Designing a minibinder for dynein intermediate chain 2

A tryptophan on a strand of cytoplasmic dynein 1 intermediate chain 2 is the landmark of this site, with tyrosines, a phenylalanine and several acidic residues nearby. All structures and changes in binding described here come from computer prediction, not from laboratory measurement.

The target sequence: MNSKAGISEMFEGHQGPITGIHCHAAVGAVDFSHLFVTSSFDWTVKLWTTKNNKPLYSFEDNSDYVYDVMWSPTHPALFACVDGMGRLDLWNLNNDTEVPTASISVEGNPALNRVRWTHSGREIAVGDSEGQIVIYDVGEQIAVPRNDEWARFGRTLAEINANRADAEEEAATRIPA

The starting binder, 68 residues long: RRFSKADRARLRELHLRIRAQGVELPDDSFFAAIREDPSILDGADLSEDDKDLLVDFARSTGERIRLN

Backbone model:
């Protein structure tokens, strides 16, 4: 039995099991529905566009399995991820792509297995390996987008993509003789 | 002991190497497993310096678990 010829493209880049996939959800002035984020046991979160089968960016700040990832439903540049060391990270890509905007370590460092924003974008539910569910209030300063946030994220993505293209060009010129 | 950005990148590289060697790892946390039983690293082809880095990091995370 053959699979249908419905495979559009294969997205390769993770070096371990993929644990979460989430498509961009915040509706606003600019359409970002082509973006998605992934989490993996390779300790990374990756940012992708459906328009390119290579990652736009790799988030390598975690130091254990990343179990889940989810975009904010209301803020276009914001997502949350959780890891096996008890860390909940909030990433605002309009602030910084190398460090989380906020990071919380759960006491006792249980593996955090699931993360979900509530519909309002103001709270985050986190489920852990001990069967506990904790609800975090994100705070208005982090959770609420500015009026120009979509335009800003458009510019941030252009910069991310330009940096990715420069890195690929640099790698190609280092081919051994 | 503080762990630099380079140390963290090395730790990730070592994890991927250990995984590629087929070492059986738990599903919950890589470093919790090392903290509980460092001898799981004996099955991996690693230098002593690399094993020490992994163990040192695992122990540092364990200390933060007990903040009370």
């Amino acid at each position: 039995m053959n699979s249908k010829a419905g495979i559009s493209e294969m997205f390769e880049g993770h070096q371990g099991p993929i644990t979460g996939i989430h498509c961009h959800a915040a509706v606003g002035a600019v359409d970002f529905s082509h973006l998605f984020v992934t989490s993996s046991f390779d300790w990374t979160v990756k940012l992708w566009t459906t328009k390119n089968n290579k990652p736009l960016y790799s988030f390598e700040d975690n130091s254990d399995y990343v179990y889940d990832v989810m975009w904010s439903p209301t803020h276009p540049a914001l997502f949350a991820c959780v890891d096996g060391m008890g860390r909940l990270d909030l990433w605002n890509l309009n602030n910084d792509t190398e460090v989380p905007t906020a990071s919380i370590s759960v006491e006792g460092n249980p593996a955090l297995n699931r993360v979900r924003w509530t519909h309002s974008g103001r709270e985050i539910a986190v489920g852990d390996s001990e069967g506990q569910i904790v609800i975090y209030d994100v705070g208005e300063q982090i959770a609420v987008p500015r009026n120009d946030e979509w335009a800003r994220f458009g510019r941030t993505l252009a910069e991310i993509n330009a940096n990715r293209a420069d890195a690929e060009e640099e790698a190609a010129t280092r081919i051994p003789a | 002991r503080r762990f630099s950005k380079a140390d963290r990148a090395r730790l990730r590289e070592l994890h991927l190497r250990i995984r590629a060697q087929g070492v059986e790892l738990p599903d919950d946390s890589f470093f919790a497993a090392i903290r509980e039983d460092p001898s799981i690293l004996d099955g991996a082809d690693l230098s002593e310096d690399d094993k020490d880095l992994l163990v040192d990091f695992a122990r540092s995370t364990g200390e933060r678990i007990r903040l009370n």

At the start, the binder's first helix lies across that tryptophan, target W43. A loop then runs past target Y65 and Y67 into the second helix, which begins beside target D64. The fourth helix reaches target S63 and M85. Every edit is made in the binder, and each mutant is compared with the reference, the best design so far.

1. Binder F57, in the fourth helix, rests against target S63. What does F57T do? Result: predicted binding is much stronger, and this mutant becomes the reference. T57 makes no lasting target contact, but binder F3 now lies against S63 and binder R2 forms a salt bridge with target D61, while binder D27 loses a backbone hydrogen bond to target Y67. The benefit may be indirect, arising from how the binder's N-terminal end settles.

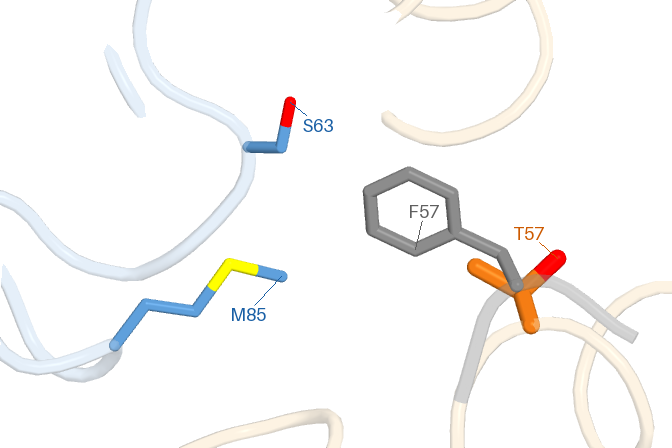
F57T beside target S63 and M85, with the old side chain gray, the new one orange and target residues blue. These views use one predicted model apiece and draw its polar contacts as dashes; the text goes by what most predictions agree on, which may be fewer bonds.

2. Binder R19, in the first helix, leans on target F41, loop residue L25 grazes target Y65, and R64, in the fourth helix, brushes target N109. How do R19W, L25Y and R64K fare together? Result: the mutant is predicted to bind much more weakly. Both new rings reach target P17 and F41, with W19 also touching G16 and Y25 touching Y65, while K64 finds no stable partner. The added contacts do not explain the decline.

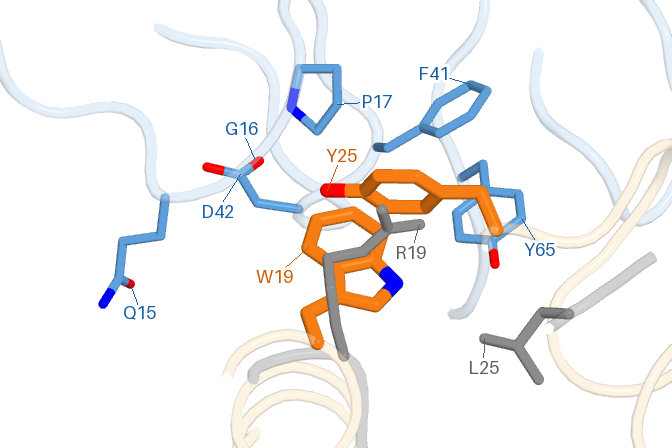
R19W and L25Y near target P17, F41 and Y65.

3. Binder L16, in the first helix, touches target Q15 and D42, and loop residue D27 skims target Y65. F30, in the second helix, sits against target W43 and Y65, its backbone hydrogen-bonded to target D64. What follows from L16I, D27E and F30Y? Result: much weaker predicted binding. I16 loses D42, E27 reaches target F41 and Y67, and Y30 keeps the phenylalanine's partners. Binder R19 also leaves F41, and binder D28 leaves target S129. No single edit can be blamed.

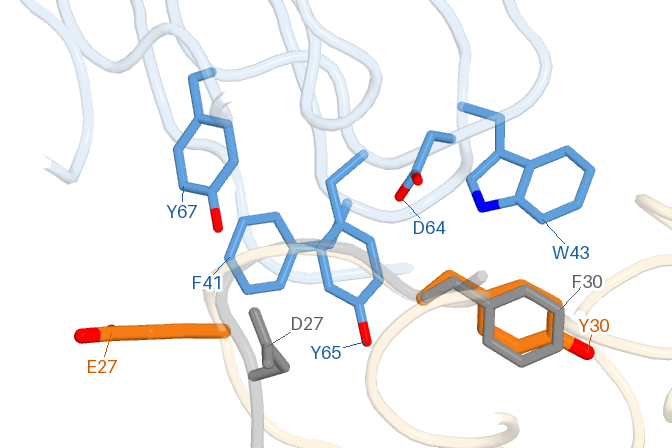
F30Y and D27E among target F41, W43, D64, Y65 and Y67.

4. What if R19W, at the binder arginine lying on target F41, accompanies D27E beside target Y65 and F30Y against target W43 and Y65? Result: predicted binding is far weaker. The binder cannot be placed on the target with confidence, so there are no reliable contacts to interpret.

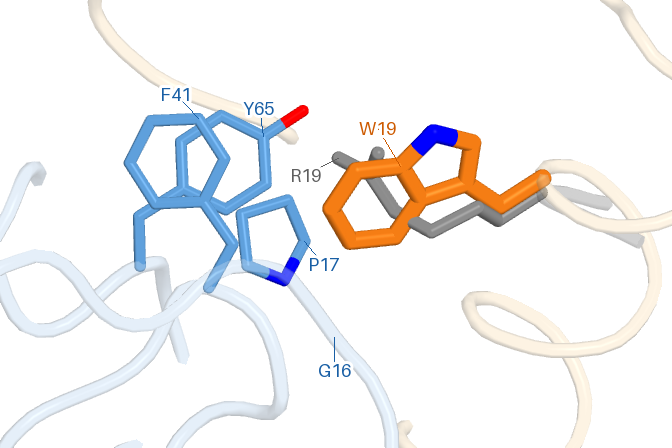
R19W shown with target G16, P17, F41 and Y65.

5. Binder L16 still touches target Q15 and D42. What does L16I do alone? Result: predicted binding weakens. I16 keeps Q15 but loses D42, and binder R19 comes away from target F41. Isoleucine branches closer to the backbone than leucine, which may fit less well with the first helix as it sits in this reference.

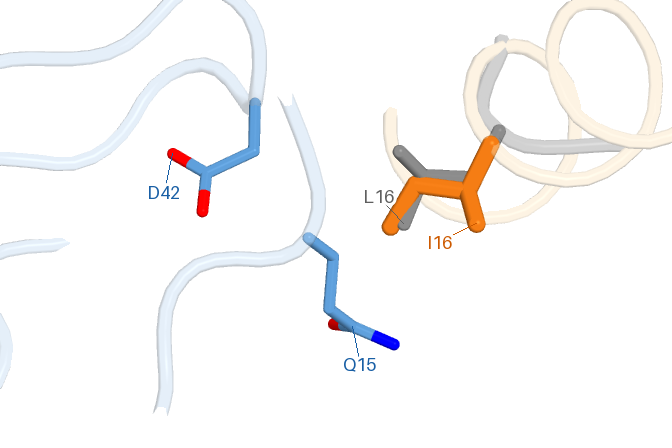
L16I next to target Q15 and D42.

6. Binder L25 only grazes target Y65, while F30 nestles against both Y65 and target W43. How does the pair L25I and F30Y compare? Result: the prediction is for weaker binding. The I25 backbone hydrogen-bonds to Y65, and binder H15 gains contacts with target F41 and D42, but binder R19 loses F41. Y30 keeps the old partners, so its added hydroxyl may bring a polar group among the rings with nothing in return.

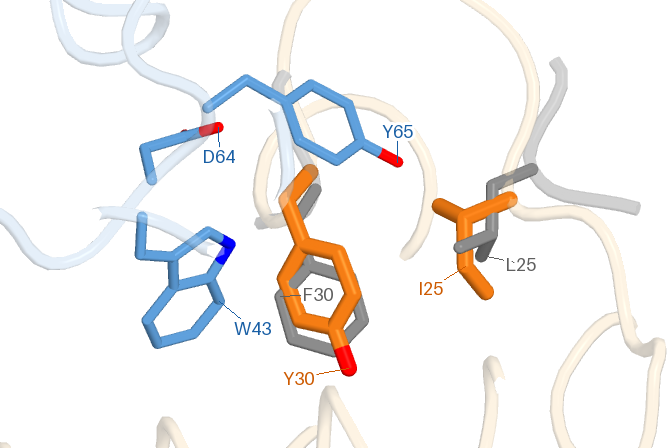
F30Y and L25I with target W43, D64 and Y65.

7. Binder H15, in the first helix, hydrogen-bonds to target W43 and lies against it and Y65. F31, in the second helix, touches target W43 and M85. What happens when H15A and F31N remove both rings? Result: predicted binding is stronger, and both edits enter the reference. A15 still touches W43. N31 stays against M85 and hydrogen-bonds to target D64 and the backbone of S63. An amide plausibly suits this polar loop better than a ring, though the edits' shares cannot be separated.

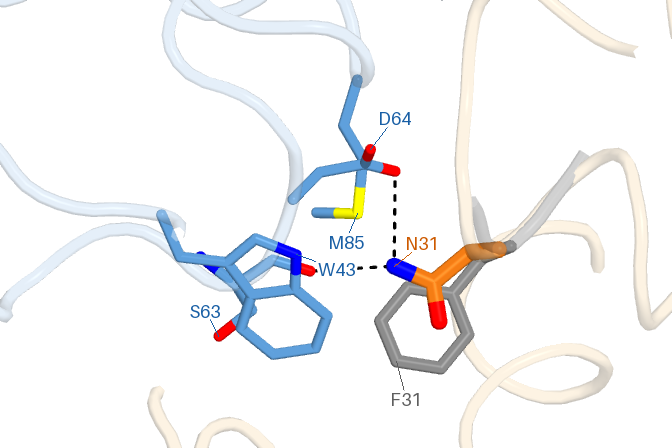
F31N beside target W43, S63, D64 and M85.

8. Binder L16 contacts target Q15 and D42, whereas L25 and R64 only brush target Y65 and N109, respectively. Where do L16I, L25I and R64G lead? Result: to stronger predicted binding, and all three are carried forward. I16 now holds both Q15 and D42, I25 still grazes Y65, and G64 has no persistent contact. Binder R2 and R8 lose their salt bridges to target D61, so the contacts offer little explanation. The effect of L16I evidently depends on its surroundings, or is outweighed here.

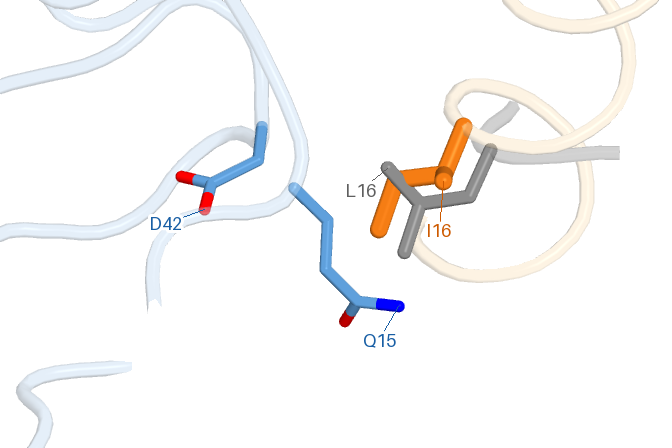
L16I with target Q15 and D42.

9. Binder loop residue D28 touches target S129 and makes a backbone hydrogen bond to Y67. Binder F30 lies on target W43 and Y65, and R66, in the tail, sits near the like charge of target R87. What do D28L, F30Y and R66H bring? Result: predicted binding is weaker. L28 adds packing against Y67, H66 removes the close like charge, and the salt bridges to target D61 return. These apparent gains leave the outcome unexplained, although Y30 is again present.

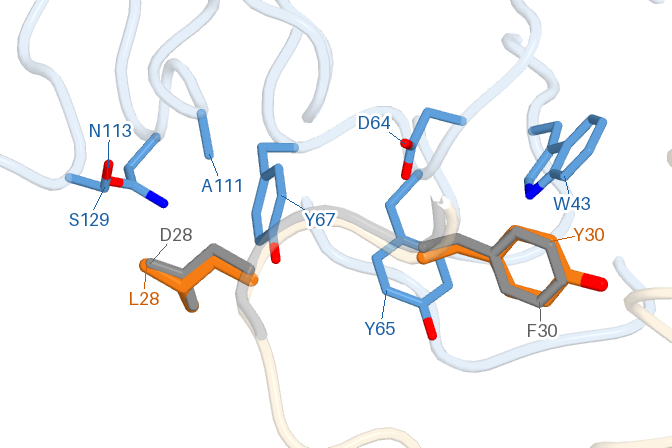
D28L and F30Y near target W43, Y65, Y67 and S129.

10. Binder R12, in the first helix, lies along target D42 and W43 and forms a salt bridge with E60. Binder I16 touches target Q15 and D42, and loop residue S29 hydrogen-bonds to target D64 beside G84. What is the effect of R12Y, I16V and S29K? Result: predicted binding becomes much weaker, and no trustworthy placement emerges. Tyrosine cannot make the salt bridge, and lysine may be too long for the serine's place, but both explanations are conjecture.

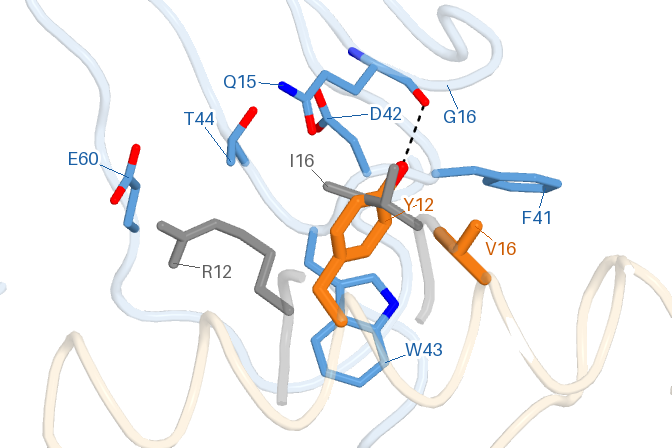
R12Y and I16V near target Q15, D42, W43 and E60.

11. Binder R19 now rests on target P17. How does R19W behave by itself? Result: the mutant binds more weakly in the prediction, so arginine stays. W19 also rests on P17, and binder R8 regains a salt bridge to target D61. The bulky ring gains no partner of its own, suggesting that a flexible, charged side chain suits this edge better.

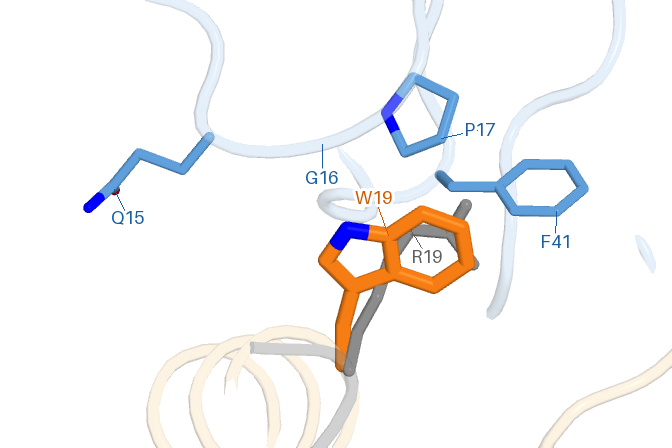
R19W beside target Q15, G16, P17 and F41.

12. Binder L11, in the first helix, covers part of target W43, R12 pairs with target E60, and R66 lies near target R87. What comes of L11K, R12H and R66Q? Result: predicted binding is much weaker. The binder shifts, and its I16 loses target D42. K11 trades W43 for a hydrogen bond to target S63, while Q66 just brushes target S103. H12 touches W43 and E60 and bonds to the target N62 backbone, but makes no salt bridge. Losing both a hydrophobic contact and a charge pair probably loosens the first helix.

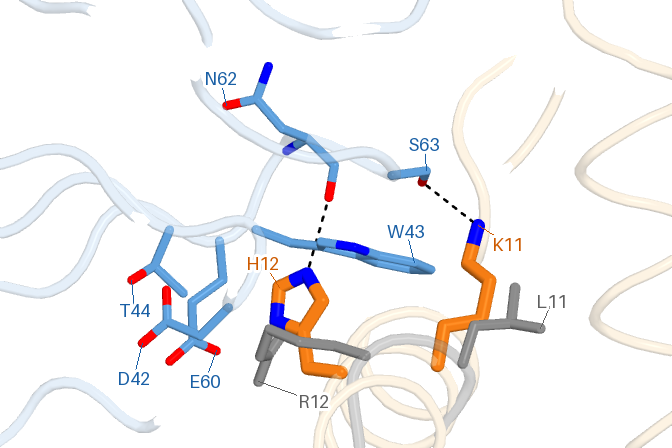
R12H and L11K with target W43, E60, N62 and S63.

13. Binder D27 skims target Y65, D28 meets target Y67 and S129, and T57 has no regular partner. What about D27E, D28P and the reversion T57F? Result: predicted binding is stronger, and this mutant becomes the reference. The longer E27 lies against target F41 and hydrogen-bonds to Y67. P28 keeps the old contacts, adds target A111 and may stiffen the loop. F57 touches target S63 and M85. Since removing F57 helped earlier, either its value depends on context or the loop edits outweigh its cost.

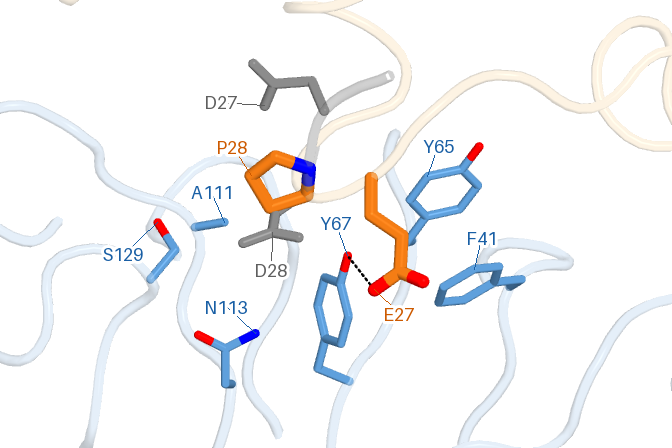
D28P and D27E near target F41, Y67, A111 and S129.

14. Binder N31 hydrogen-bonds to target D64 and the backbone of S63. What does N31W change? Result: far weaker binding is predicted. W31 keeps a bond to the S63 backbone and presses against target W43, D64 and M85, but no longer hydrogen-bonds to D64. This single edit suggests that polar pairing matters more here than added hydrophobic surface.

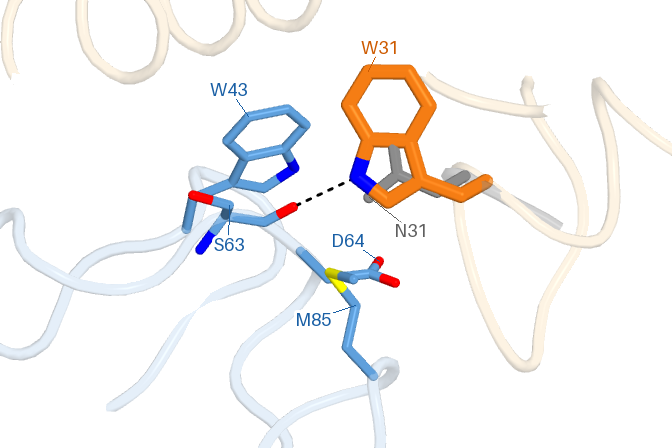
N31W among target W43, S63, D64 and M85.

15. Binder I16 touches target Q15 and D42, the I25 backbone bonds to target Y65, and N31 bonds to target S63 and D64. How do I16A, I25D and N31F perform? Result: predicted binding is again much weaker. A16 hardly reaches Q15, D25 exchanges Y65 for target F41, and binder E27 loses its bond to target Y67. F31 gains packing but retains only its backbone hydrogen bond to D64. Despite new contacts from binder R19, these losses probably add up.

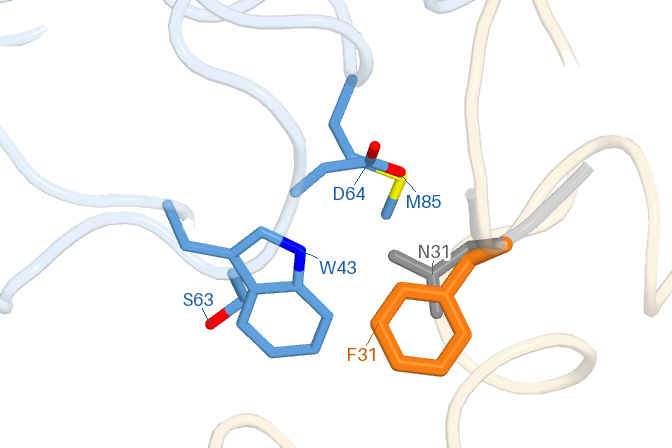
N31F beside target W43, S63, D64 and M85.

16. Binder A15 touches target W43, E27 meets target F41 and Y67, and F30 lies against target W43 and Y65. What do A15L, E27K and F30Y produce? Result: a large drop in predicted binding. L15 extends to target D42, K27 keeps F41 but loses the hydrogen bond to Y67, and Y30 keeps the old partners. That lost bond, crowding at position 15 and the added hydroxyl are all possible causes.

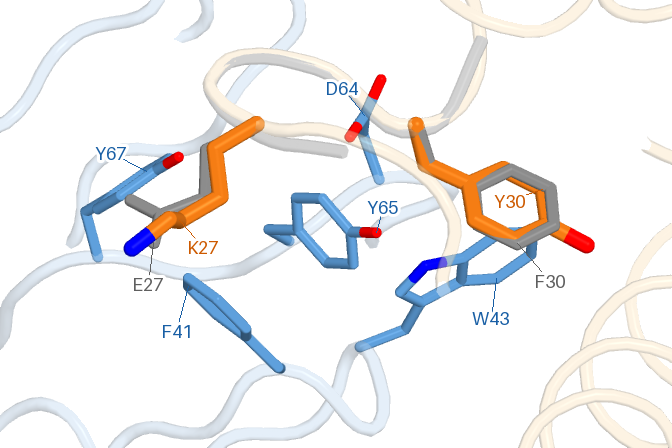
F30Y and E27K with target F41, W43, Y65 and Y67.

The best design is mutant 13, which carries H15A, L16I, L25I, D27E, D28P, F31N and R64G, with F57 restored. Its interface is modelled with confidence, and its predicted binding is much stronger than that of the starting binder.

The final sequence: RRFSKADRARLRELAIRIRAQGVEIPEPSFNAAIREDPSILDGADLSEDDKDLLVDFARSTGEGIRLN

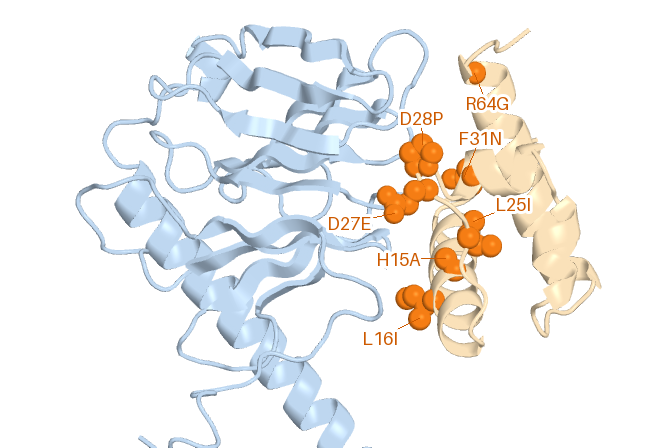
The final complex, with the target pale blue, the binder pale orange and side chains that differ from the start as orange spheres.

What does this target want? The predictions favor hydrophobic cover for target W43 from binder L11, a small A15 and F30, alongside R12 paired with target E60. They favor a compact polar side chain at binder position 31, hydrogen-bonded to target S63 and D64, with S29 also bonding to D64. In the best model, binder I16 meets target Q15 and D42, the I25 backbone bonds to target Y65, and E27 and P28 engage target Y67. Binder F57 and T61 touch target M85, although position 57 also fares well as threonine.

The clearest things to avoid are tryptophans at binder positions 19 and 31, each of which weakens predicted binding alone. Replacing R12 or introducing F30Y also accompanies weaker predictions every time, though always alongside other edits. At this site, the predictions favor well-placed polar groups around a hydrophobic center over extra bulk.